# Changes to a minibinder against ribosomal protein L17

The starting design is a helical minibinder of 80 residues, modelled against the 50S ribosomal protein L17 of Gammaproteobacteria.

Target sequence: MRHRSGKKHYNRTSSHRKAMFMNLSQALIENHTIKTTLTKAKGLRTYVEPLITLCKQDNDARRKLVFSRIRCKKTSKKLFEVVAPALKDRPGGYLRVIKRGFRPGDKAPAAQIEFVKENVSDSEELESLTEETA

Starting design: GLEEKKELVREKFAEFVEALKTGDEDKIDEAFNELESVVSGLEADEMGFVAEAFAEAALENPQYADILFDVVMELMELFQ

The two are predicted to dock like this:
Amino acid sequence: MRHRSGKKHYNRTSSHRKAMFMNLSQALIENHTIKTTLTKAKGLRTYVEPLITLCKQDNDARRKLVFSRIRCKKTSKKLFEVVAPALKDRPGGYLRVIKRGFRPGDKAPAAQIEFVKENVSDSEELESLTEETA
Amino acid sequence: GLEEKKELVREKFAEFVEALKTGDEDKIDEAFNELESVVSGLEADEMGFVAEAFAEAALENPQYADILFDVVMELMELFQ
Repeated sequence: MRHRSGKKHYNRTSSHRKAMFMNLSQALIENHTIKTTLTKAKGLRTYVEPLITLCKQDNDARRKLVFSRIRCKKTSKKLFEVVAPALKDRPGGYLRVIKRGFRPGDKAPAAQIEFVKENVSDSEELESLTEETA
Repeated sequence: GLEEKKELVREKFAEFVEALKTGDEDKIDEAFNELESVVSGLEADEMGFVAEAFAEAALENPQYADILFDVVMELMELFQ
């Protein structure tokens, strides 16, 4: 049997990281694309991908589970009613991470994370028609 | 086939939950390694099997939901 030190696969993620991903998830789902560090984008993908798959079946138990991780009624509703239907035929890989060089200040690797399916923007345009400024 | 893979992921996730209930670190590590091995053999379009197994486990065992979410995030790293 292989010896492994640091057997902490099931250790709890810190509350600060969970709050960060919760907030990033809300921004991603609201805006369809966001810019962040590469590390945060990859982590956000692991946070959101299972939630989108869960939203493909809509029942109370799944709504509660998704809400427990997003903690925003508007965002959870959009996941179930807009995002998951738009991605219904895709079995996984809903998000892509695009490397965007390095941030000027701290030189951290930058990335853009966004949905692979483009038509979510049409639904957002309907919701934001009165807020559009040219 | 796909249904066999889906059931195997579900089975290994359920076995991991049973190991958690024992509190035995060696059993938990062994169950996680078996689950990780199964998930590492999946294609990118099969990551939904992992999310569905997580959902079933978390809904049936809400006392472990936080641990199970940490586990599913770690397993999702395998698709990157």

Binder helices 3 and 4 lie across a helical target surface that includes T46, P50, L51, L54, L65 and R69. Binder helices 1, 2 and 4 meet the target loop carrying H9 and Y10. Every structure and binding outcome described here is computed, not measured.

Each design is made from, and compared with, the best so far, called the incumbent. Residues belong to the binder unless identified as the target's.

## 1. L59F + M73G

L59 on helix 3 rests against target A61 and L65, and M73 on helix 4 against target F21, T46 and Y47. The changes are predicted to impair binding. F59 keeps only target A61, while G73 merely grazes target T46. Lost hydrophobic contact at either position could be responsible.

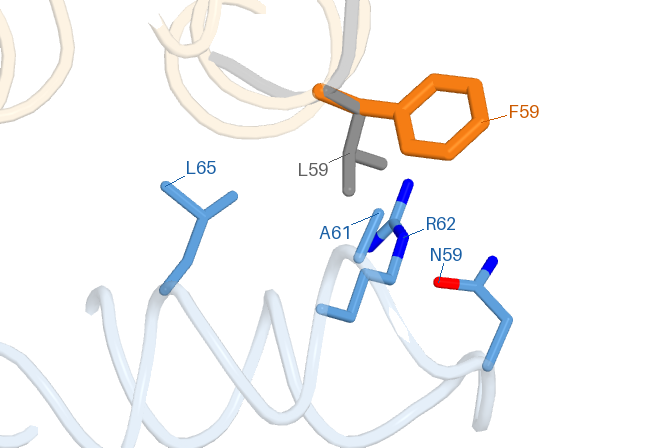
L59F near target A61, R62 and L65, with the old side chain gray, the new one orange and target residues blue. The close-ups each come from a single predicted structure, whose polar contacts are dashed; a bond that most other predictions lack is treated as absent in the text.

## 2. A58G + E74F

A58 on helix 3 contacts target L65, and E74 on helix 4 contacts target H9. The design ranks about level with the incumbent and is not kept. G58 loses its contact, whereas F74 reaches both target H9 and Y10, so loss and gain may cancel.

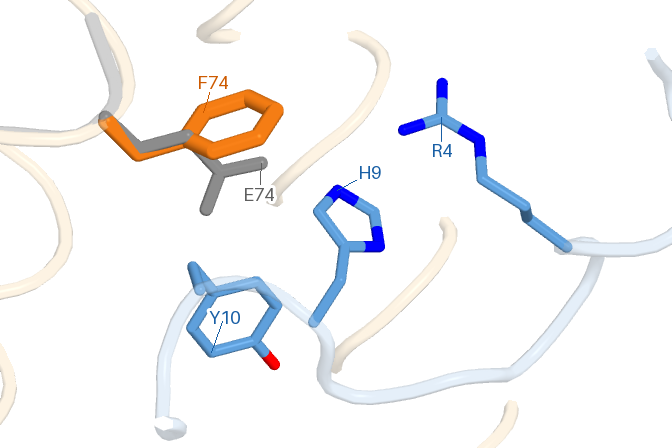
E74F beside target H9 and Y10.

## 3. E46N + E74N

E46, in a loop, has no stable partner on the target, while E74 lies against target H9. This design is predicted to bind more tightly and becomes the incumbent. N46 remains unengaged, but N74 hydrogen-bonds to the backbone of target H9 and Y10. An amide plausibly suits this loop's exposed backbone, though neither change is tested alone.

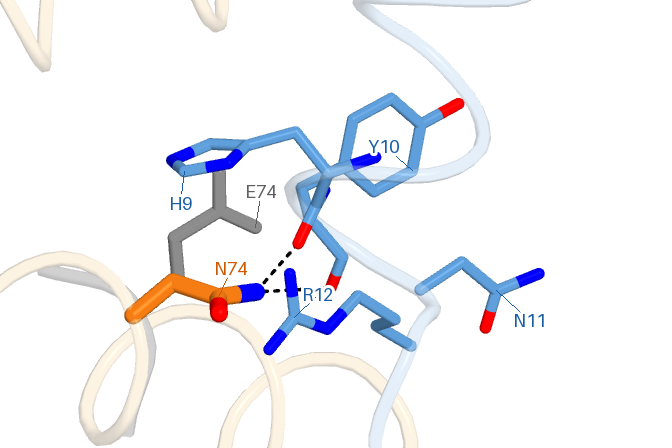
E74N with the target loop from H9 to R12.

## 4. F69L + Q80M

F69 on helix 4 lies against target L51 and R69. The terminal Q80 hydrogen-bonds to target R45 and the backbone of target K42. The design ranks far worse. L69 no longer reaches target L51, and M80 touches target K42 and T46 without hydrogen bonds. Either loss could matter.

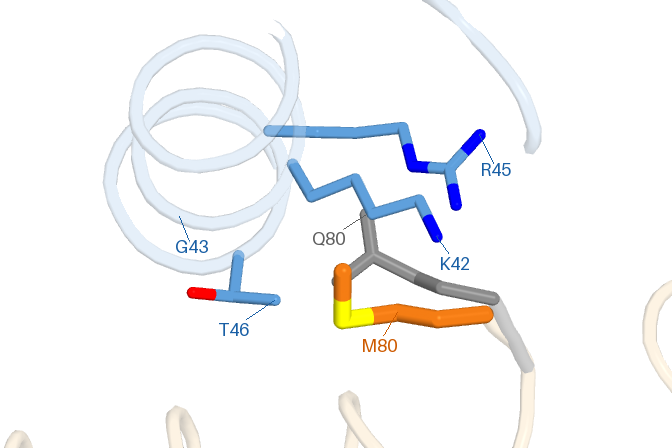
Q80M near target K42, R45 and T46.

## 5. F69E + D70G

F69 spans target L51 and R69, and its neighbour D70 forms a salt bridge with target K18. By the model, the design is much less likely to bind. E69 forms salt bridges with target K18 and R69 but loses target L51, and G70 only brushes target Y10 and T13. New charge pairs apparently cannot replace the ring and aspartate together.

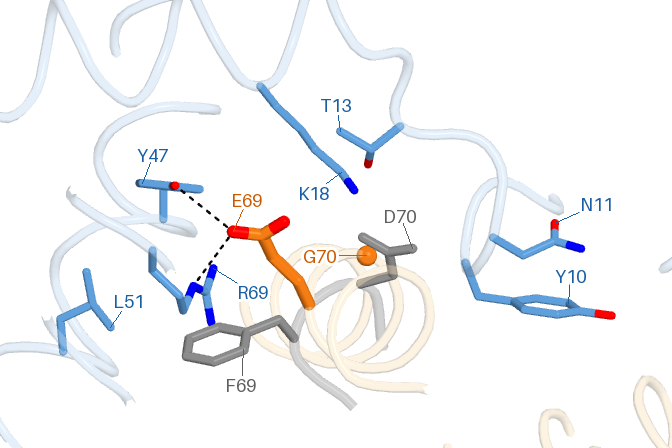
F69E + D70G among target T13, K18, L51 and R69.

## 6. F54I + D70N

F54 on helix 3 covers target P50 and L54, while D70 pairs with target K18. Predicted binding is much weaker. I54 makes no lasting contact, and neutral N70 trades the salt bridge for a hydrogen bond to target N11. Shorter reach at 54 and lost charge at 70 are both plausible causes.

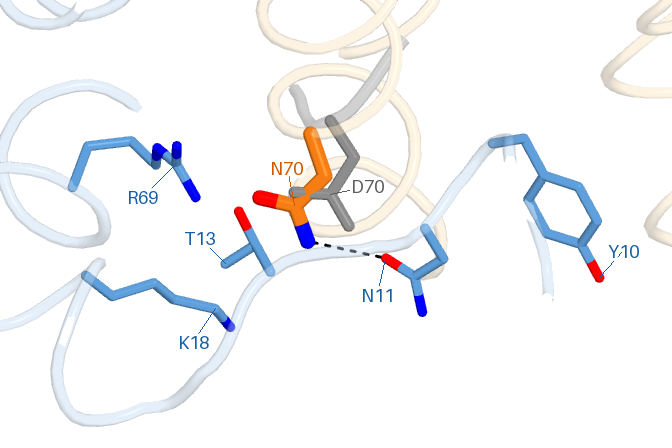
D70N near target N11, T13 and K18.

## 7. E36N + A55Y

E36 on helix 2 skims target H9, and A55 on helix 3 sits against target L54. The changes are predicted to impair binding severely. N36 is disengaged. Y55 reaches target P50, L51, L54 and L65, but the binder shifts, and A51, F54 and F69 each lose a contact. The tyrosine probably crowds a closely fitted surface.

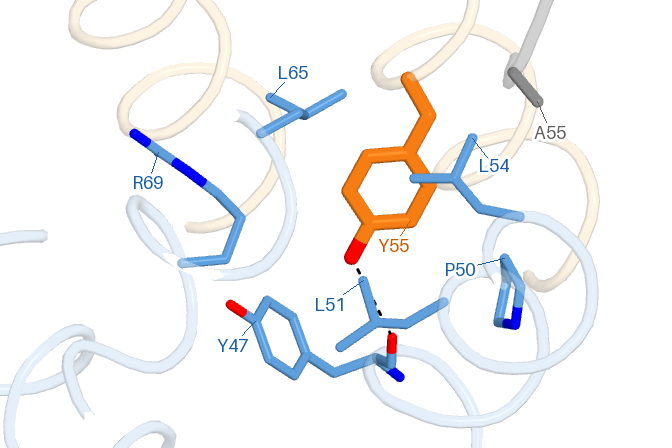
A55Y among target P50, L51, L54 and L65.

## 8. F32N + M73F

F32 on helix 2 contacts target H9 and Y10, and M73 contacts target F21, T46 and Y47. The ranking is essentially unchanged, and the incumbent stays. N32 retains only target Y10. F73 keeps the methionine's partners and adds target G43, suggesting that this site accepts another large hydrophobic residue.

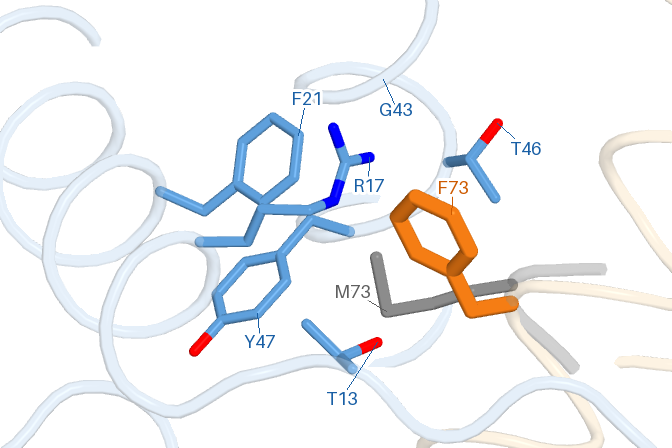
M73F beside target F21, G43, T46 and Y47.

## 9. E36R + V72Y

E36 makes a glancing contact with target H9, and V72 on helix 4 meets target P50. The design ranks far below the incumbent. R36 finds no partner. Y72 adds a hydrogen bond to the backbone of target T46, yet A51, F54 and F69 lose the same contacts as in design 7. Excess bulk may again prop the surfaces apart.

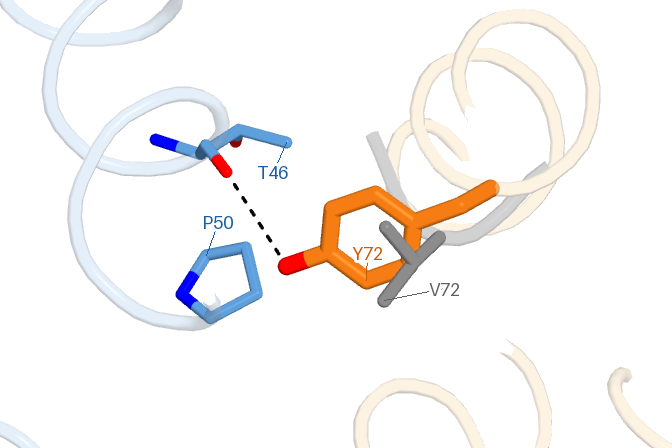
V72Y next to target T46 and P50.

## 10. D70E + M76N

D70 pairs with target K18, and M76 on helix 4 rests on target T46. The model makes this design less likely to bind. E70 hydrogen-bonds to target T13 and gives up the salt bridge, while N76 still meets target T46. The longer acid may be misplaced, or the amide may cover the surface less well than methionine.

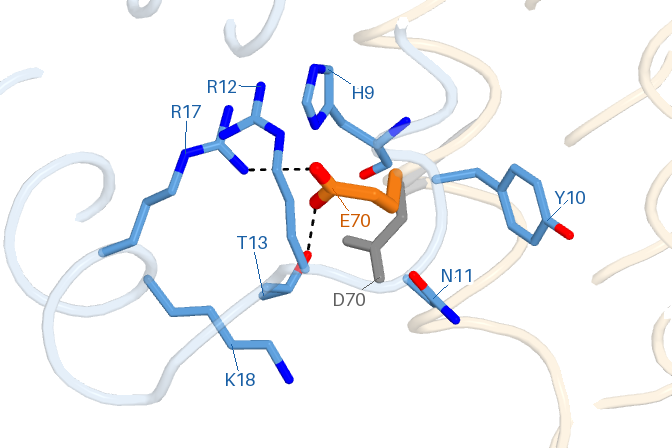
D70E near target Y10, T13 and K18.

## 11. E25Y + E36S + V71F

E25 on helix 2 forms a salt bridge with target K7, E36 grazes target H9, and V71 on helix 4 contacts target Y10. The design is predicted to bind far more weakly. Y25 loses the bridge and S36 is unengaged. F71 still meets target Y10, but F16 and I67 no longer do, and N74 loses its bond to target H9. The larger residues may disturb the loop's seating.

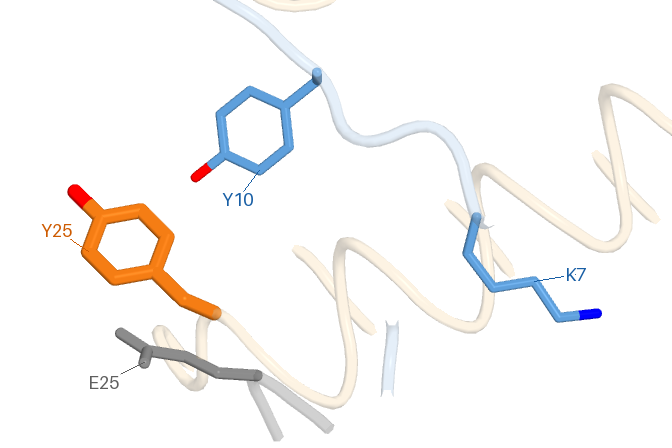
E25Y near target K7 and Y10.

## 12. A58S + E77D

In the incumbent, A58 lightly touches target L65, as E77 on helix 4 does target T46. The design ranks worse. Both faint contacts persist, so the contacts do not explain the result.

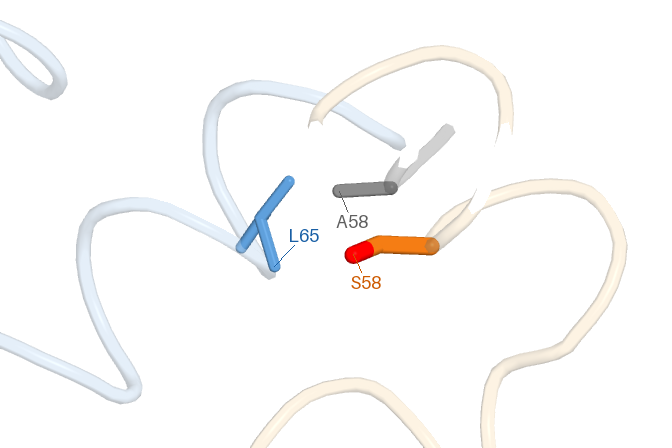
A58S beside target L65.

## 13. N33D + F69L

N33 on helix 2 has no consistent target contact, whereas F69 meets target L51 and R69. Predicted binding is greatly impaired. D33 is also unengaged, and L69 again misses target L51. Since design 4 shares F69L and fares similarly, the lost ring is the likeliest cause.

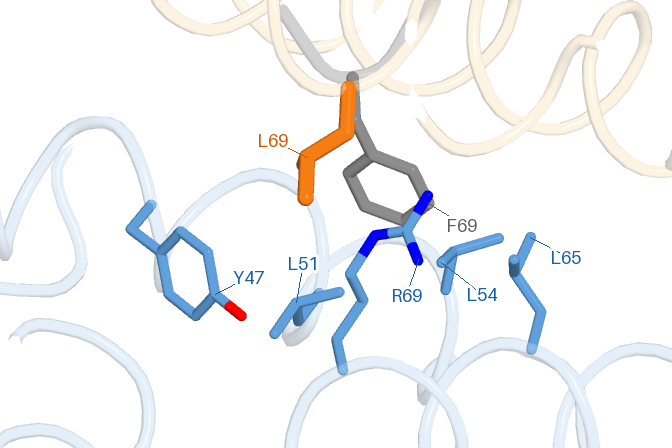
F69L near target L51, L54 and R69.

## 14. A65G + F69G

A65 on helix 4 brushes target L65 and R69, close to where F69 meets target L51 and R69. By the model, binding becomes much less likely. G65 loses contact, and G69 scarcely reaches target R69. Removing the ring probably leaves a gap, and two glycines may also loosen the helix.

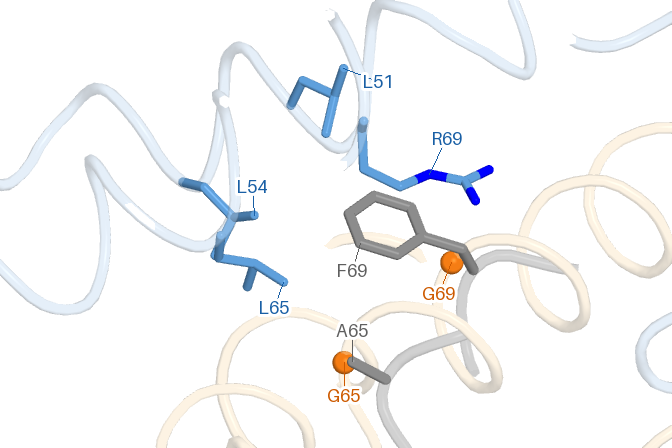
A65G + F69G facing target L51, L65 and R69.

## 15. F54L + V72A

F54 and V72 both contact target P50, and F54 also reaches target L54. The design is predicted to bind more weakly. Binder L54 keeps only target P50, and A72 loses contact. Together with designs 6 and 9, this suggests that the patch favors phenylalanine at 54 and a mid-sized residue at 72.

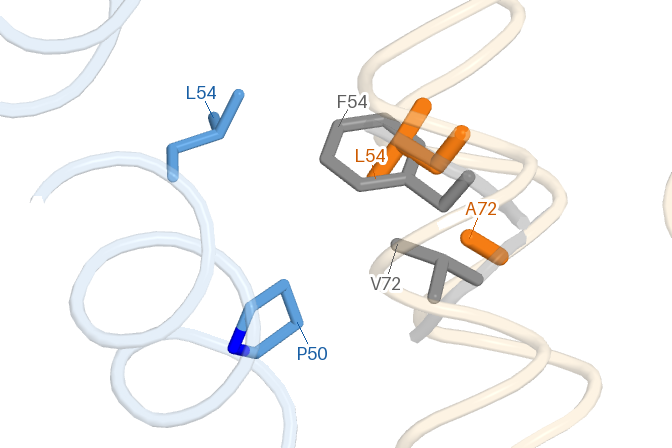
F54L + V72A beside target P50 and L54.

## 16. D66S + F79N

On helix 4, D66 forms a salt bridge with target R69, and F79 grazes target R45. The changes are predicted to improve binding and are carried forward. S66 only skims target K18 and R69, N79 has no firm contact, and D70 now pairs with target R69. One acid may suffice here, though removing a largely unused hydrophobic ring could also help.

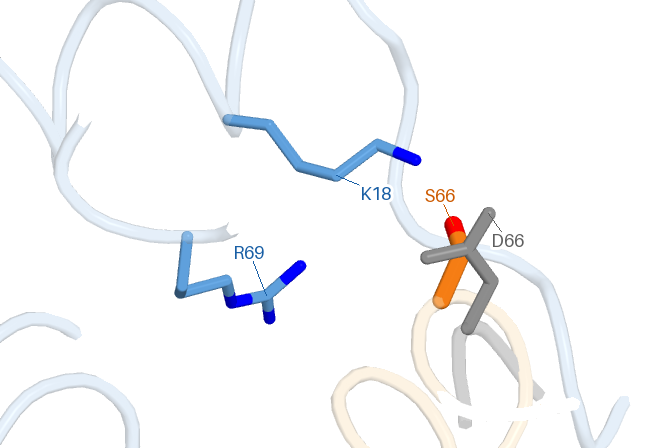
D66S near target K18 and R69.

## 17. A51M + A58V + A65S

A51 on helix 3 contacts target T53, while A58 and A65 lightly touch target L65. This design ranks better and replaces the incumbent. M51 adds target P50, V58 sits more firmly against target L65, and S65 remains peripheral. D70 leaves target K18 and hydrogen-bonds to target T13. Fuller hydrophobic coverage is a plausible reason, but no single change can be credited.

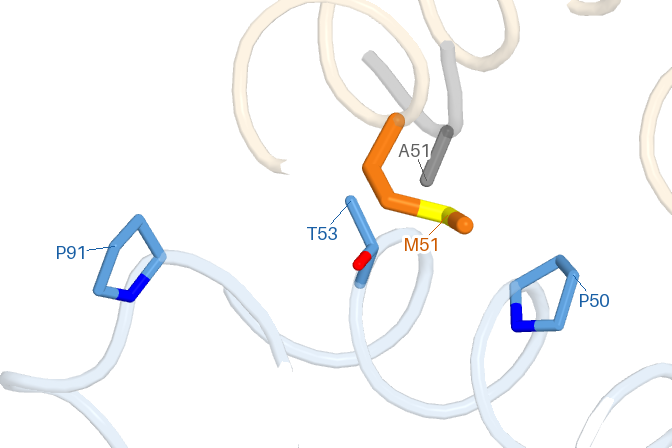
A51M near target P50, T53 and P91.

## 18. I28V + E36I

On helix 2, I28 now only brushes target Y10, and E36 has no regular partner. Predicted binding is about the same, so the incumbent stands. V28 keeps the faint contact and I36 makes none, consistent with both lying at the margin of the interface.

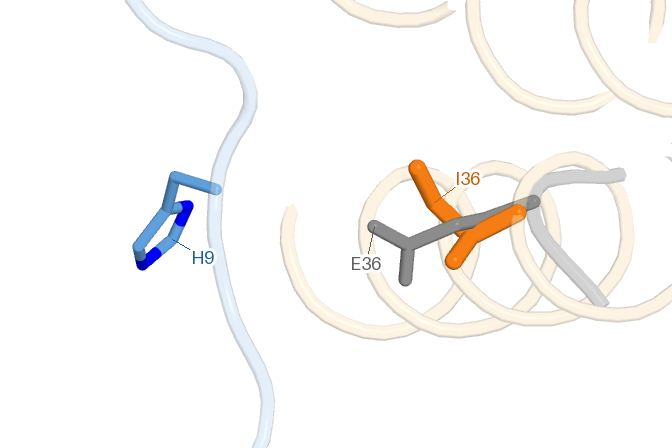
E36I near target H9.

## 19. F16Y + D29N

F16 on helix 1 lies against target Y10, while D29 on helix 2 is unengaged. The design ranks much like the incumbent and is not adopted. Y16 hydrogen-bonds to target Y10 and N29 grazes target G6 and H9, but I67 loses target Y10, perhaps offsetting the gains.

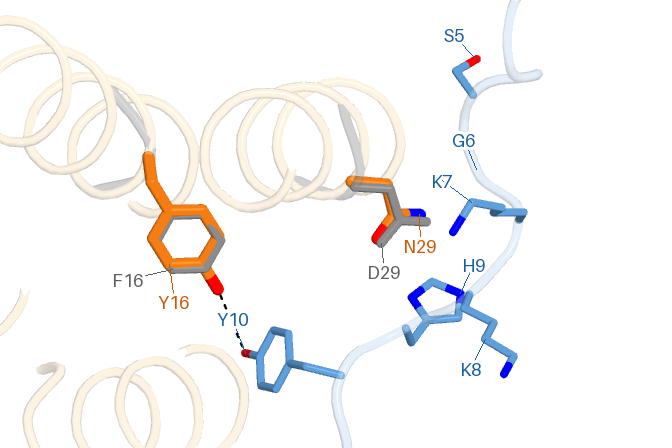
F16Y + D29N beside the target segment from S5 to Y10.

## What the target favors

Design 17 is the best overall. It carries E46N + A51M + A58V + A65S + D66S + E74N + F79N, ranks far better than the start, and has a confidently predicted interface.

Final design: GLEEKKELVREKFAEFVEALKTGDEDKIDEAFNELESVVSGLEADNMGFVMEAFAEAVLENPQYSSILFDVVMNLMELNQ

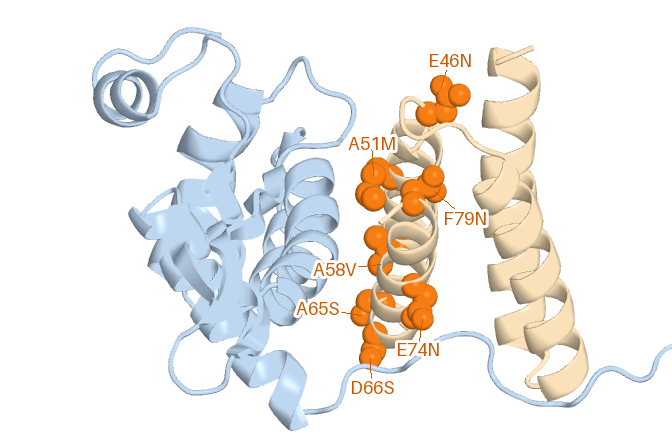
The final complex, with the target pale blue, the binder pale orange and side chains that differ from the start as orange spheres.

The predictions favor a closely fitted hydrophobic face against target P50, L51, L54 and L65. F69 has the strongest support, since every design replacing it ranks far worse. F54, L59 and V72 appear worth keeping, and M51 and V58 extend this face. Position 73 suits a large hydrophobic residue, methionine or possibly phenylalanine, against target F21, T46 and Y47, with M76 alongside.

At the target loop, the model favors F16, F32, I67 and V71 around target Y10, with short polar side chains nearby: N74, which finally bonds to the backbone of target N11, and D70, which bonds to target T13. The acid at 66 appears dispensable.

Because changes come in groups, these assignments are inferences. The predictions argue against bulky aromatics at 55, 71 and 72, against smaller residues at 54 and 69, and against glycine at 73. They give little reward for a new salt bridge or hydrogen bond gained at the expense of the hydrophobic fit.